# Fitting a minibinder to an SGNH esterase site

How can a small helical protein meet a surface where aromatic and aliphatic side chains lie among charged and hydrogen-bonding groups? Covering the greasy patches is rewarding, but polar groups shut off from water need new partners. That is the problem posed by this site on an SGNH hydrolase-type esterase domain-containing protein from Chlamydomonadales.

Target sequence: MHILAFGDSLTEGYYNHGTQFHPYAIKLQQLLLQNGYSVKLEQRGESGELVTRSMVNRLPALLRESEARGVKYGWVIILGGINDLGWHKEPAEVWAGLRQMYEAVGRHGAQALALTCMETAYQLGDEKRVELNNLIRTAPAEFPHVKLLDLEKALPFPRDKSDPAAVAEWDDGLHLSPAGYDHMGALIYGALSAHLGPEARG

Starting binder, 73 residues: DDFDDFLELIIEEFDEAIESGDKEAFEEALKAVDDAAEALNRSGSSDGYEKARRLEKIANEYRPMFLFKFGNI

Predicted structure:
């Protein structure tokens, strides 16, 4: 089975001011292999990308390219939208782009794991991210091939600072540390493996 | 070399603007990225294009941090 990890900096594993990368795919692949799954995982995060400008075109292109190589993804993990909000895009506009991407995954014959956008250290101007997440949470009801990981709730920002391990999972208030990306990978493993049948095992 | 020095400088300027809440400094850093990326794109080389893309990617990661810290200032 082939799995595509698709998104922006939080998929690419951006940390240390964008000079280093530790994708969540590293831990996800490790856990899949350790638990007897026969999968090939591709990481296709691109830091700085917007859903509305780049991802809506890049994802269908990647899917067409994979088909030309004889590769069919069973699952596509999708995280995006935070950079659109940084460009003052409205949640409904970002959501329309995400829906196009879910539709492209469906045309490819794959399932999608849709992720909500995590909190950041900063919450002023956060209302649009919350609105976008509410739209993302409706995806499984609209698209039979889409499943949800509510990452916002599963990996909350450690506001009270009382847990040093949780604090250490964040690098710059928006991006994770390698430990944070490994935690994210484990959460994605848990959500994804709940939908993988015995046929995905080697 | 000269690009790595510029990259370190621009990262420091973005970080300082975020820390201080200086909208004008943040906008100046964005302009510096735009000017550098434009010059790199006009070079016509694949190396120049890649460097311009890298600067723009980093700037795009800073935009939501500034927005969420300070709102629509």
């Amino acid at each position: 089975m082939h799995i595509l990890a698709f998104g922006d900096s939080l998929t690419e594993g951006y940390y240390n001011h964008g000079t280093q990368f530790h994708p969540y795919a590293i831990k996800l692949q490790q856990l899949l292999l350790q638990n007897g799954y026969s999968v090939k995982l591709e990481q296709r995060g691109e830091s700085g990308e917007l859903v509305t400008r780049s991802m809506v075109n890049r994802l269908p292109a990647l899917l067409r390219e994979s088909e030309a190589r004889g590769v069919k993804y069973g699952w596509v993990i999708i995280l995006g939208g935070i950079n659109d909000l940084g460009w003052h895009k409205e949640p409904a506009e970002v959501w329309a782009g995400l829906r196009q991407m879910y539709e492209a995954v469906g045309r490819h014959g794959a399932q999608a794991l849709a992720l909500t956008c995590m909190e950041t250290a900063y919450q002023l101007g956060d209302e649009k991210r919350v609105e976008l997440n509410n739209l993302i949470r409706t995806a499984p009801a609209e698209f039979p091939h889409v499943k949800l990981l509510d990452l916002e709730k599963a990996l909350p920002f450690p506001r009270d600072k009382s847990d040093p391990a949780a604090v250490a999972e964040w690098d710059d208030g928006l991006h994770l540390s390698p430990a944070g990306y490994d935690h994210m990978g484990a959460l994605i493993y848990g959500a994804l493996s709940a939908h993988l049948g015995p046929e995905a095992r080697g | 070399d000269d690009f790595d020095d510029f990259l370190e400088l621009i990262i420091e300027e973005f970080d300082e603007a975020i820390e201080s809440g200086d909208k004008e400094a943040f906008e100046e850093a964005l302009k510096a990225v735009d000017d550098a990326a434009e010059a790199l794109n006009r070079s016509g080389s694949s190396d120049g294009y890649e460097k311009a893309r890298r600067l723009e990617k980093i700037a795009n990661e800073y935009r939501p941090m500034f927005l969420f810290k300070f709102g629509n200032i």

However believable, the structures and binding effects described here are computed, not measured.

## 1. R54S, E61H and P64H

What happens when the binder's third helix takes R54S, E61H and P64H? Predicted binding is greatly reduced, and the starting design remains the running best.

Binder Glu61 originally hydrogen-bonds to target Ser9, Asn83, His175 and the Gly48 backbone, whereas His61 finds no lasting partner. The binder sits differently, with His64 hydrogen-bonding to target Asp172 in place of proline's contacts with Ile82, Gly86 and Leu174. Ser54 gives up only a faint touch. Losing the glutamate is a likely cause, though no mutation is tested alone.

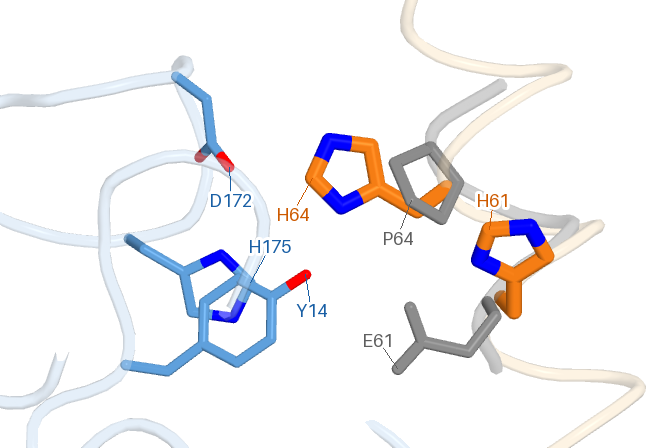
E61H and P64H near target Tyr14, Asp172 and His175, with the old binder laid onto the new pose, old side chains gray, new ones orange and target residues blue. Only one of the repeated predictions is pictured each time, with dashes for its possible hydrogen bonds; only those that persist from model to model count as bonds in the text.

## 2. D2E, I18N and E61Q

How does a candidate with D2E, I18N and E61Q fare? It is predicted to bind far worse and is dropped.

The model cannot place it reliably. In the binder's first helix, Asp2 has no regular contact to lose and Ile18 only grazes target Tyr122, so suspicion falls on position 61. Glutamine keeps glutamate's shape without its charge, which these polar partners may need.

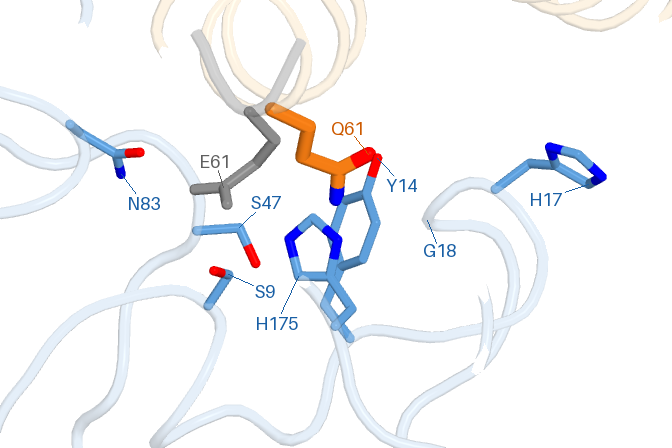
E61Q laid onto the earlier pose, among target residues including Ser9, Asn83 and His175.

## 3. I18M, E61R and R63Y

What do I18M, E61R and R63Y do together? The combination is computed to be strongly unfavorable and is discarded.

No dependable binding arrangement emerges. Binder Arg61 brings a longer, positive side chain to a spot that accommodated a carboxylate, a plausible mismatch. Replacing binder Arg63, which lies against target Gly86 and Trp87, may also contribute.

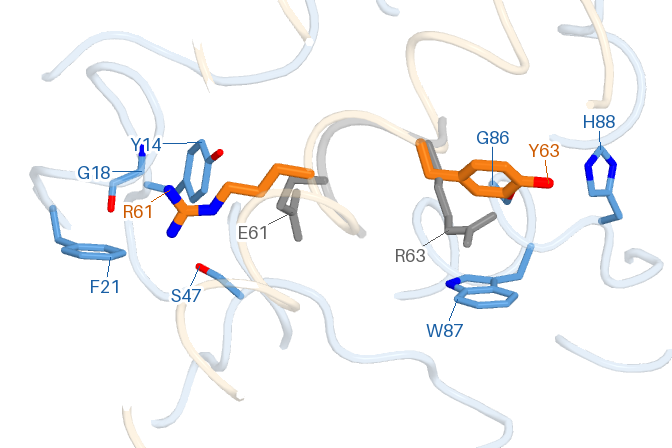
E61R and R63Y laid onto the earlier pose, near target Tyr14, Ser47, Gly86 and Trp87.

## 4. Y62I

Does Y62I change the outlook? By the model, this candidate is far less likely to bind, so tyrosine stays.

Binder Tyr62, on the third helix, only brushes target His17, yet with isoleucine the binder's placement becomes uncertain. That light contact does not explain so large an effect.

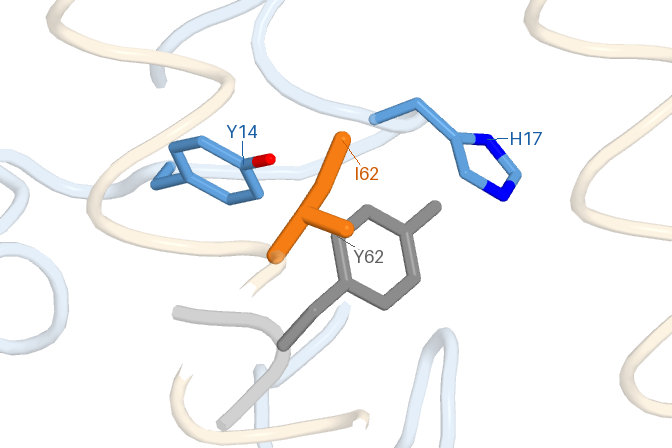
Y62I beside target Tyr14 and His17.

## 5. I11S, K57N and N60L

What follows from I11S, K57N and N60L? The candidate badly underperforms in silico and is set aside.

In the running best, binder Ile11 rests on target His17, binder Lys57 forms a salt bridge with target Glu46, and binder Asn60 hydrogen-bonds to target Trp87 and the Gly48 backbone. The mutations remove a greasy side chain, a charge and an amide at once, leaving no trustworthy pose. Their separate costs are unknown.

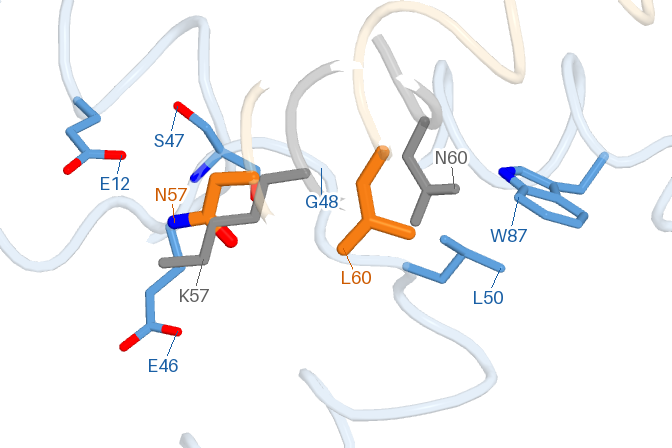
N60L and K57N near target Glu46, Ser47, Gly48 and Trp87.

## 6. M65K

How does the binder respond to M65K? Predicted binding falls sharply, and methionine is retained.

Binder Met65, on the third helix, nestles against target Tyr122, Asp172 and Leu174. Lysine could in principle pair with the aspartate, but no convincing complex forms. This partly hydrophobic patch probably makes a charge costly to bury.

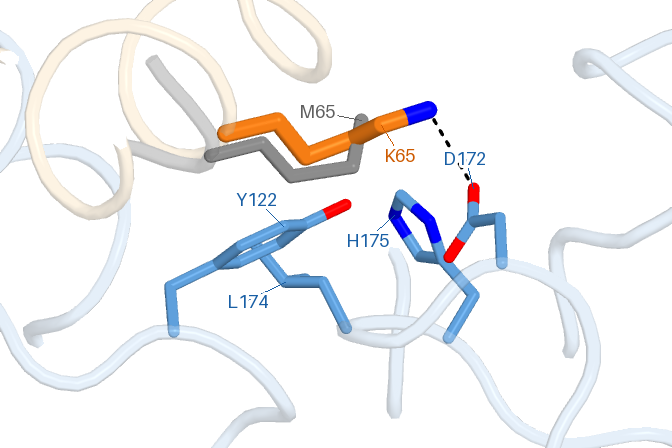
M65K with target Tyr122, Asp172, Leu174 and His175.

## 7. F68L

What is the effect of F68L? It is computed to be highly unfavorable, leaving the starting design in place.

Late in the third helix, binder Phe68 contacts target Ile82, Leu85, Thr120, Tyr122 and Gly125, and shares a backbone hydrogen bond with Leu124. With leucine, the model cannot settle on a pose. Although also hydrophobic, leucine may be too small to span this surface.

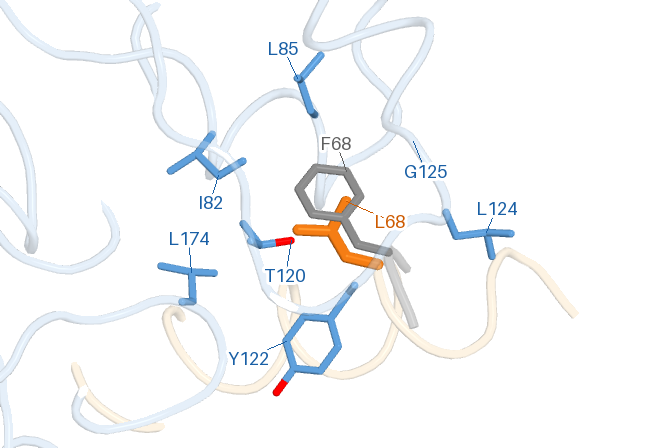
F68L among target residues including Ile82, Leu85, Tyr122 and Gly125.

## 8. P64T

Where does P64T leave the design? It is predicted to bind better and becomes the running best.

Binder Pro64 offers only nonpolar contact, with target Ile82, Gly86 and Leu174. Thr64 keeps Leu174 and adds a hydrogen bond to target Asn83, suggesting that a small, partly polar side chain suits this mixed spot.

Other contacts shift too. Binder Lys57 gains a salt bridge to target Glu12, while binder Ile58 and Met65 reach target Gly18 and His175, respectively. In exchange, binder Asn60 loses its hydrogen bonds and binder Arg63 leaves target Gly86.

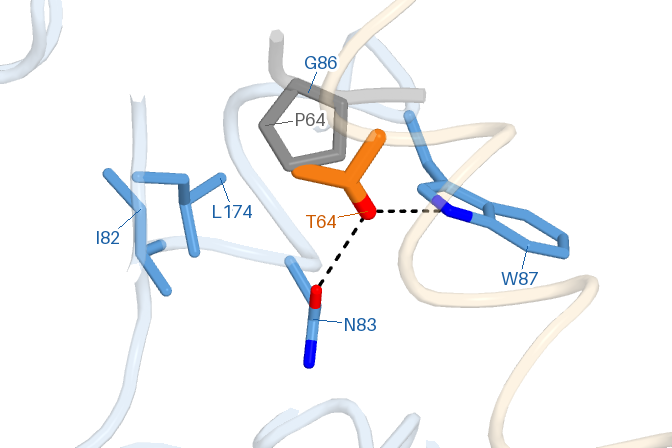
P64T with target Ile82, Asn83, Gly86, Trp87 and Leu174.

## 9. S20N, I58M and M65K

What comes of adding S20N, I58M and M65K? Predicted binding is reduced, and none is kept.

Binder Lys65 holds on to target Tyr122 but loses methionine's contacts with Leu174 and His175. Binder Met58 trades isoleucine's fit against target Gly18 for glancing contact with Tyr14 and His17. Either loss could matter, while binder position 20 stays off the interface.

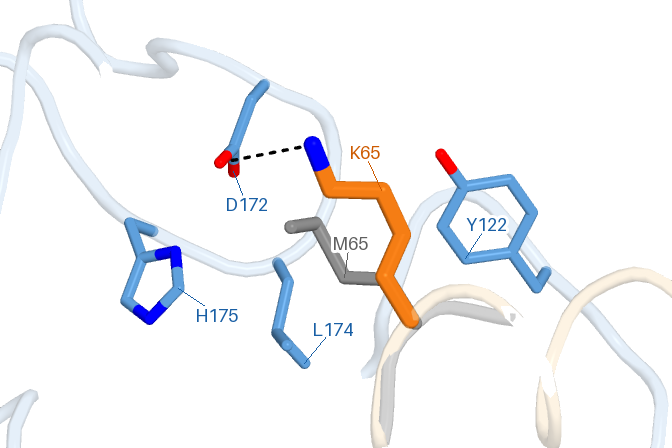
M65K beside target Tyr122, Asp172, Leu174 and His175.

## 10. E28K, S46P and R63K

How do E28K, S46P and R63K compare? This candidate outperforms the running best in silico, and all three mutations are carried forward.

Binder positions 28, in the second helix, and 46, in the third, make no sustained target contact before or after. Binder Lys63 leans on target Trp87 as arginine did, and Thr64 now also presses against target Asn83. These small differences neither clearly explain the gain nor single out a mutation.

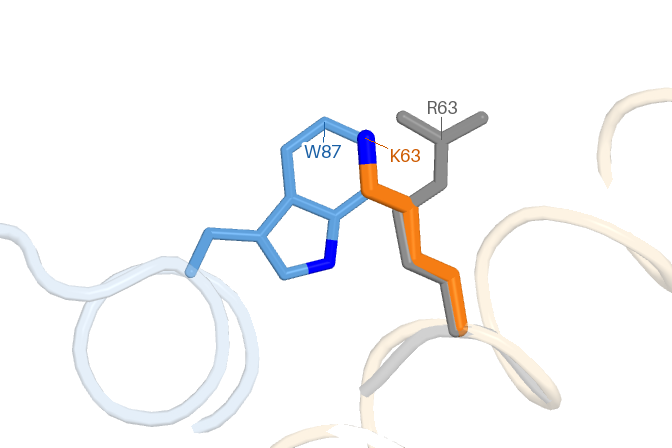
R63K beside target Trp87.

## 11. R54Q, I58M and M65K

What results from R54Q, I58M and M65K? The candidate is predicted to bind worse, so the running best stands.

Binder Lys65 retains target Tyr122 and Leu174 but loses Asp172 and His175. Met58 again gives up target Gly18, and binder Thr64 sits less snugly against target Asn83. New contact between binder Glu61 and target Ser47, and faint touches from Gln54 to target Gly18 and Thr19, apparently do not compensate.

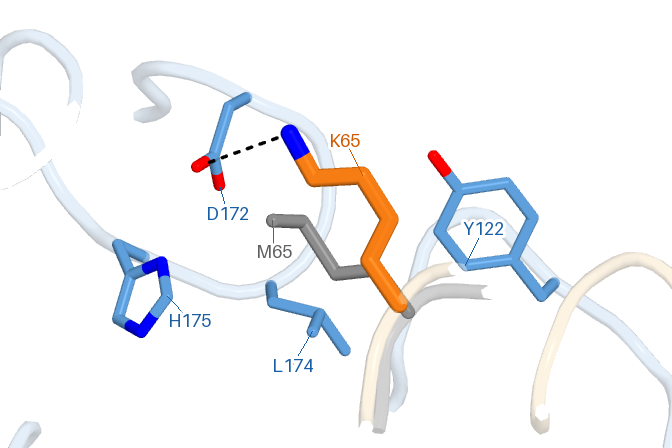
M65K near target Tyr122, Asp172, Leu174 and His175.

## 12. K69A

What does K69A do? Predicted binding is essentially unchanged, and the mutation is not adopted.

At the end of the binder's third helix, alanine touches target Tyr122 as lysine does, so the long charged side chain seems dispensable. Binder Phe68 loses contact with target Gly125 at no evident cost.

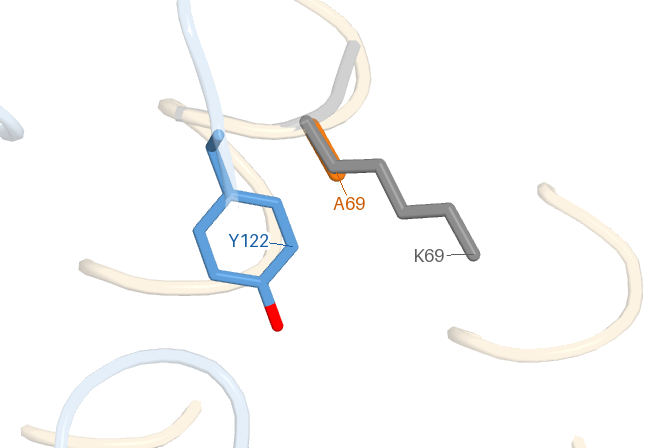
K69A beside target Tyr122.

## 13. E8R

How does the charge reversal E8R fare? It performs about the same in silico, and the running best keeps glutamate.

Neither side chain at this first-helix position engages the target persistently, which probably explains the indifference.

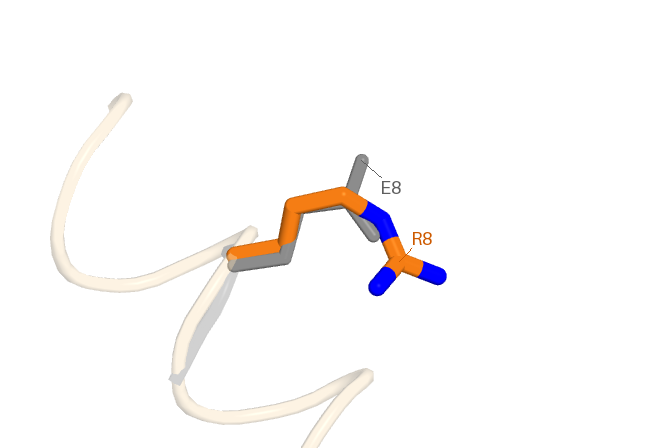
E8R, with no target residue close enough to be drawn.

## 14. M65Y

What happens with M65Y? The candidate is much less likely to bind, by the model, and is rejected.

Binder Tyr65 still meets target Tyr122, Asp172 and Leu174 but loses His175, and binder Phe68 slips from target Gly125. These changes look modest for so large a penalty. Perhaps a rigid ring cannot follow the surface as flexible methionine does.

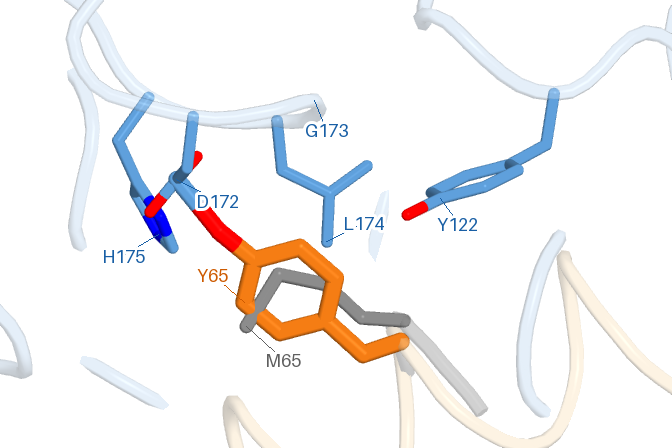
M65Y with target Tyr122, Asp172, Gly173, Leu174 and His175.

## 15. I58M

What does I58M do alone? It is computed to be unfavorable, so isoleucine remains.

On the binder's third helix, methionine abandons target Gly18 and only skims Tyr14 and His17. Binder Phe68 also loses target Gly125, but that was harmless with K69A, so poor fit at position 58 is the likelier cause. This mutation may account for some of the decline in candidates 9 and 11.

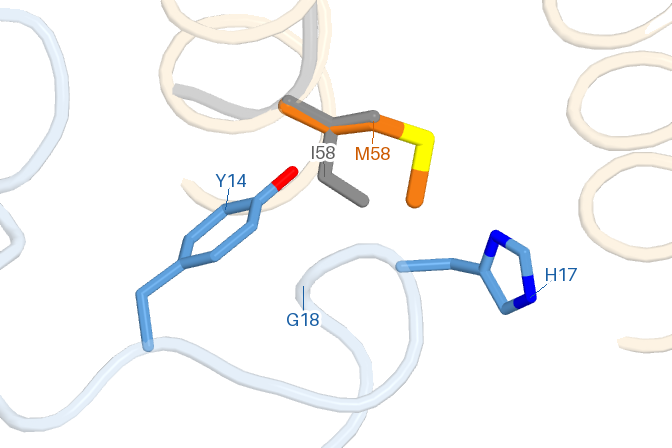
I58M near target Tyr14, His17 and Gly18.

## 16. I10V

How does I10V affect the design? The candidate is predicted to bind about equally well and is not carried forward.

Neither residue at this position in the binder's first helix has a steady target partner. The contact between binder Phe68 and target Gly125 again disappears without apparent consequence.

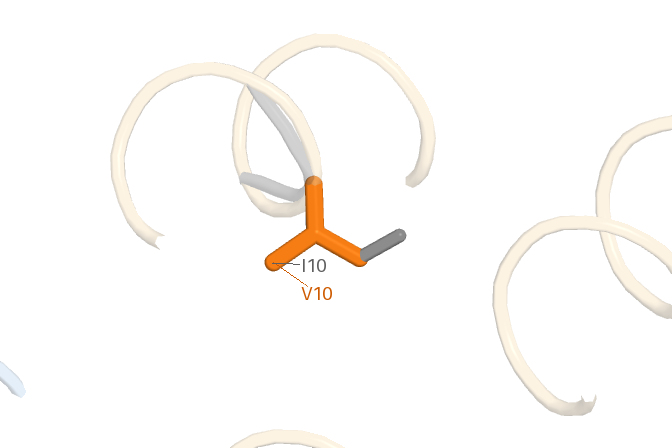
I10V, with no target residue near enough to show.

## 17. I58V

What is the result of I58V? Predicted binding holds roughly level, and the running best is retained.

Binder Val58 preserves isoleucine's contact with target Gly18. Both side chains branch close to the backbone, unlike methionine, which suggests that this spot prefers a compact, branched shape.

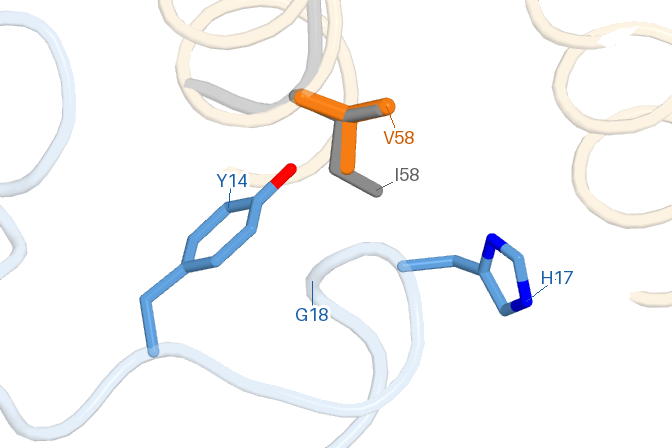
I58V near target Tyr14, His17 and Gly18.

## What this target wants from a binder

The best design overall is candidate 10, carrying E28K, S46P, R63K and P64T. It is predicted to bind far better than the start, with a confidently modelled interface.

Final sequence: DDFDDFLELIIEEFDEAIESGDKEAFEKALKAVDDAAEALNRSGSPDGYEKARRLEKIANEYKTMFLFKFGNI

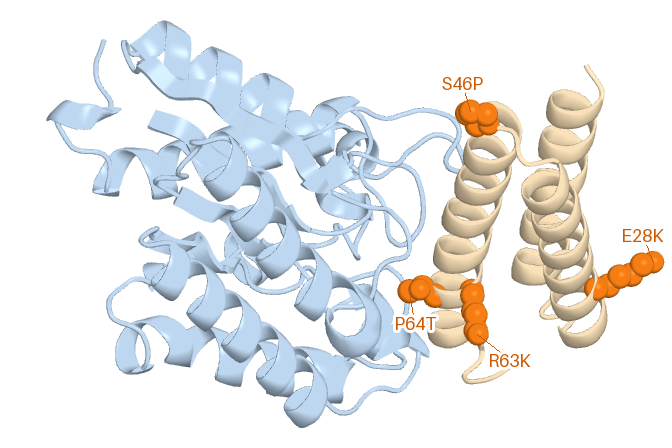
The final complex, with the target pale blue, the binder pale orange and side chains that differ from the start as orange spheres.

The predictions favor an interface carried by the binder's third helix. Glu61 serves the target's polar cluster of Ser9, Asn83 and His175, while small, hydrogen-bonding Thr64 engages target Asn83 and, in the final model, Trp87. Position 65 does best with flexible, uncharged methionine against target Tyr122, Leu174 and His175, and position 68 with an aromatic ring over target Ile82 and Leu85. Isoleucine or valine suits position 58, and tyrosine is preferred to isoleucine at 62. Binder Lys57 complements target Glu12 and Glu46, and first-helix Ile11 and Asp15 meet target His17, though their individual worth is untested.

The predictions argue against lysine or tyrosine at binder position 65, leucine at 68 and methionine at 58. Every candidate replacing Glu61 also does far worse in silico, although each carries other mutations. Binder positions 8, 10 and 69 tolerate the substitutions tried.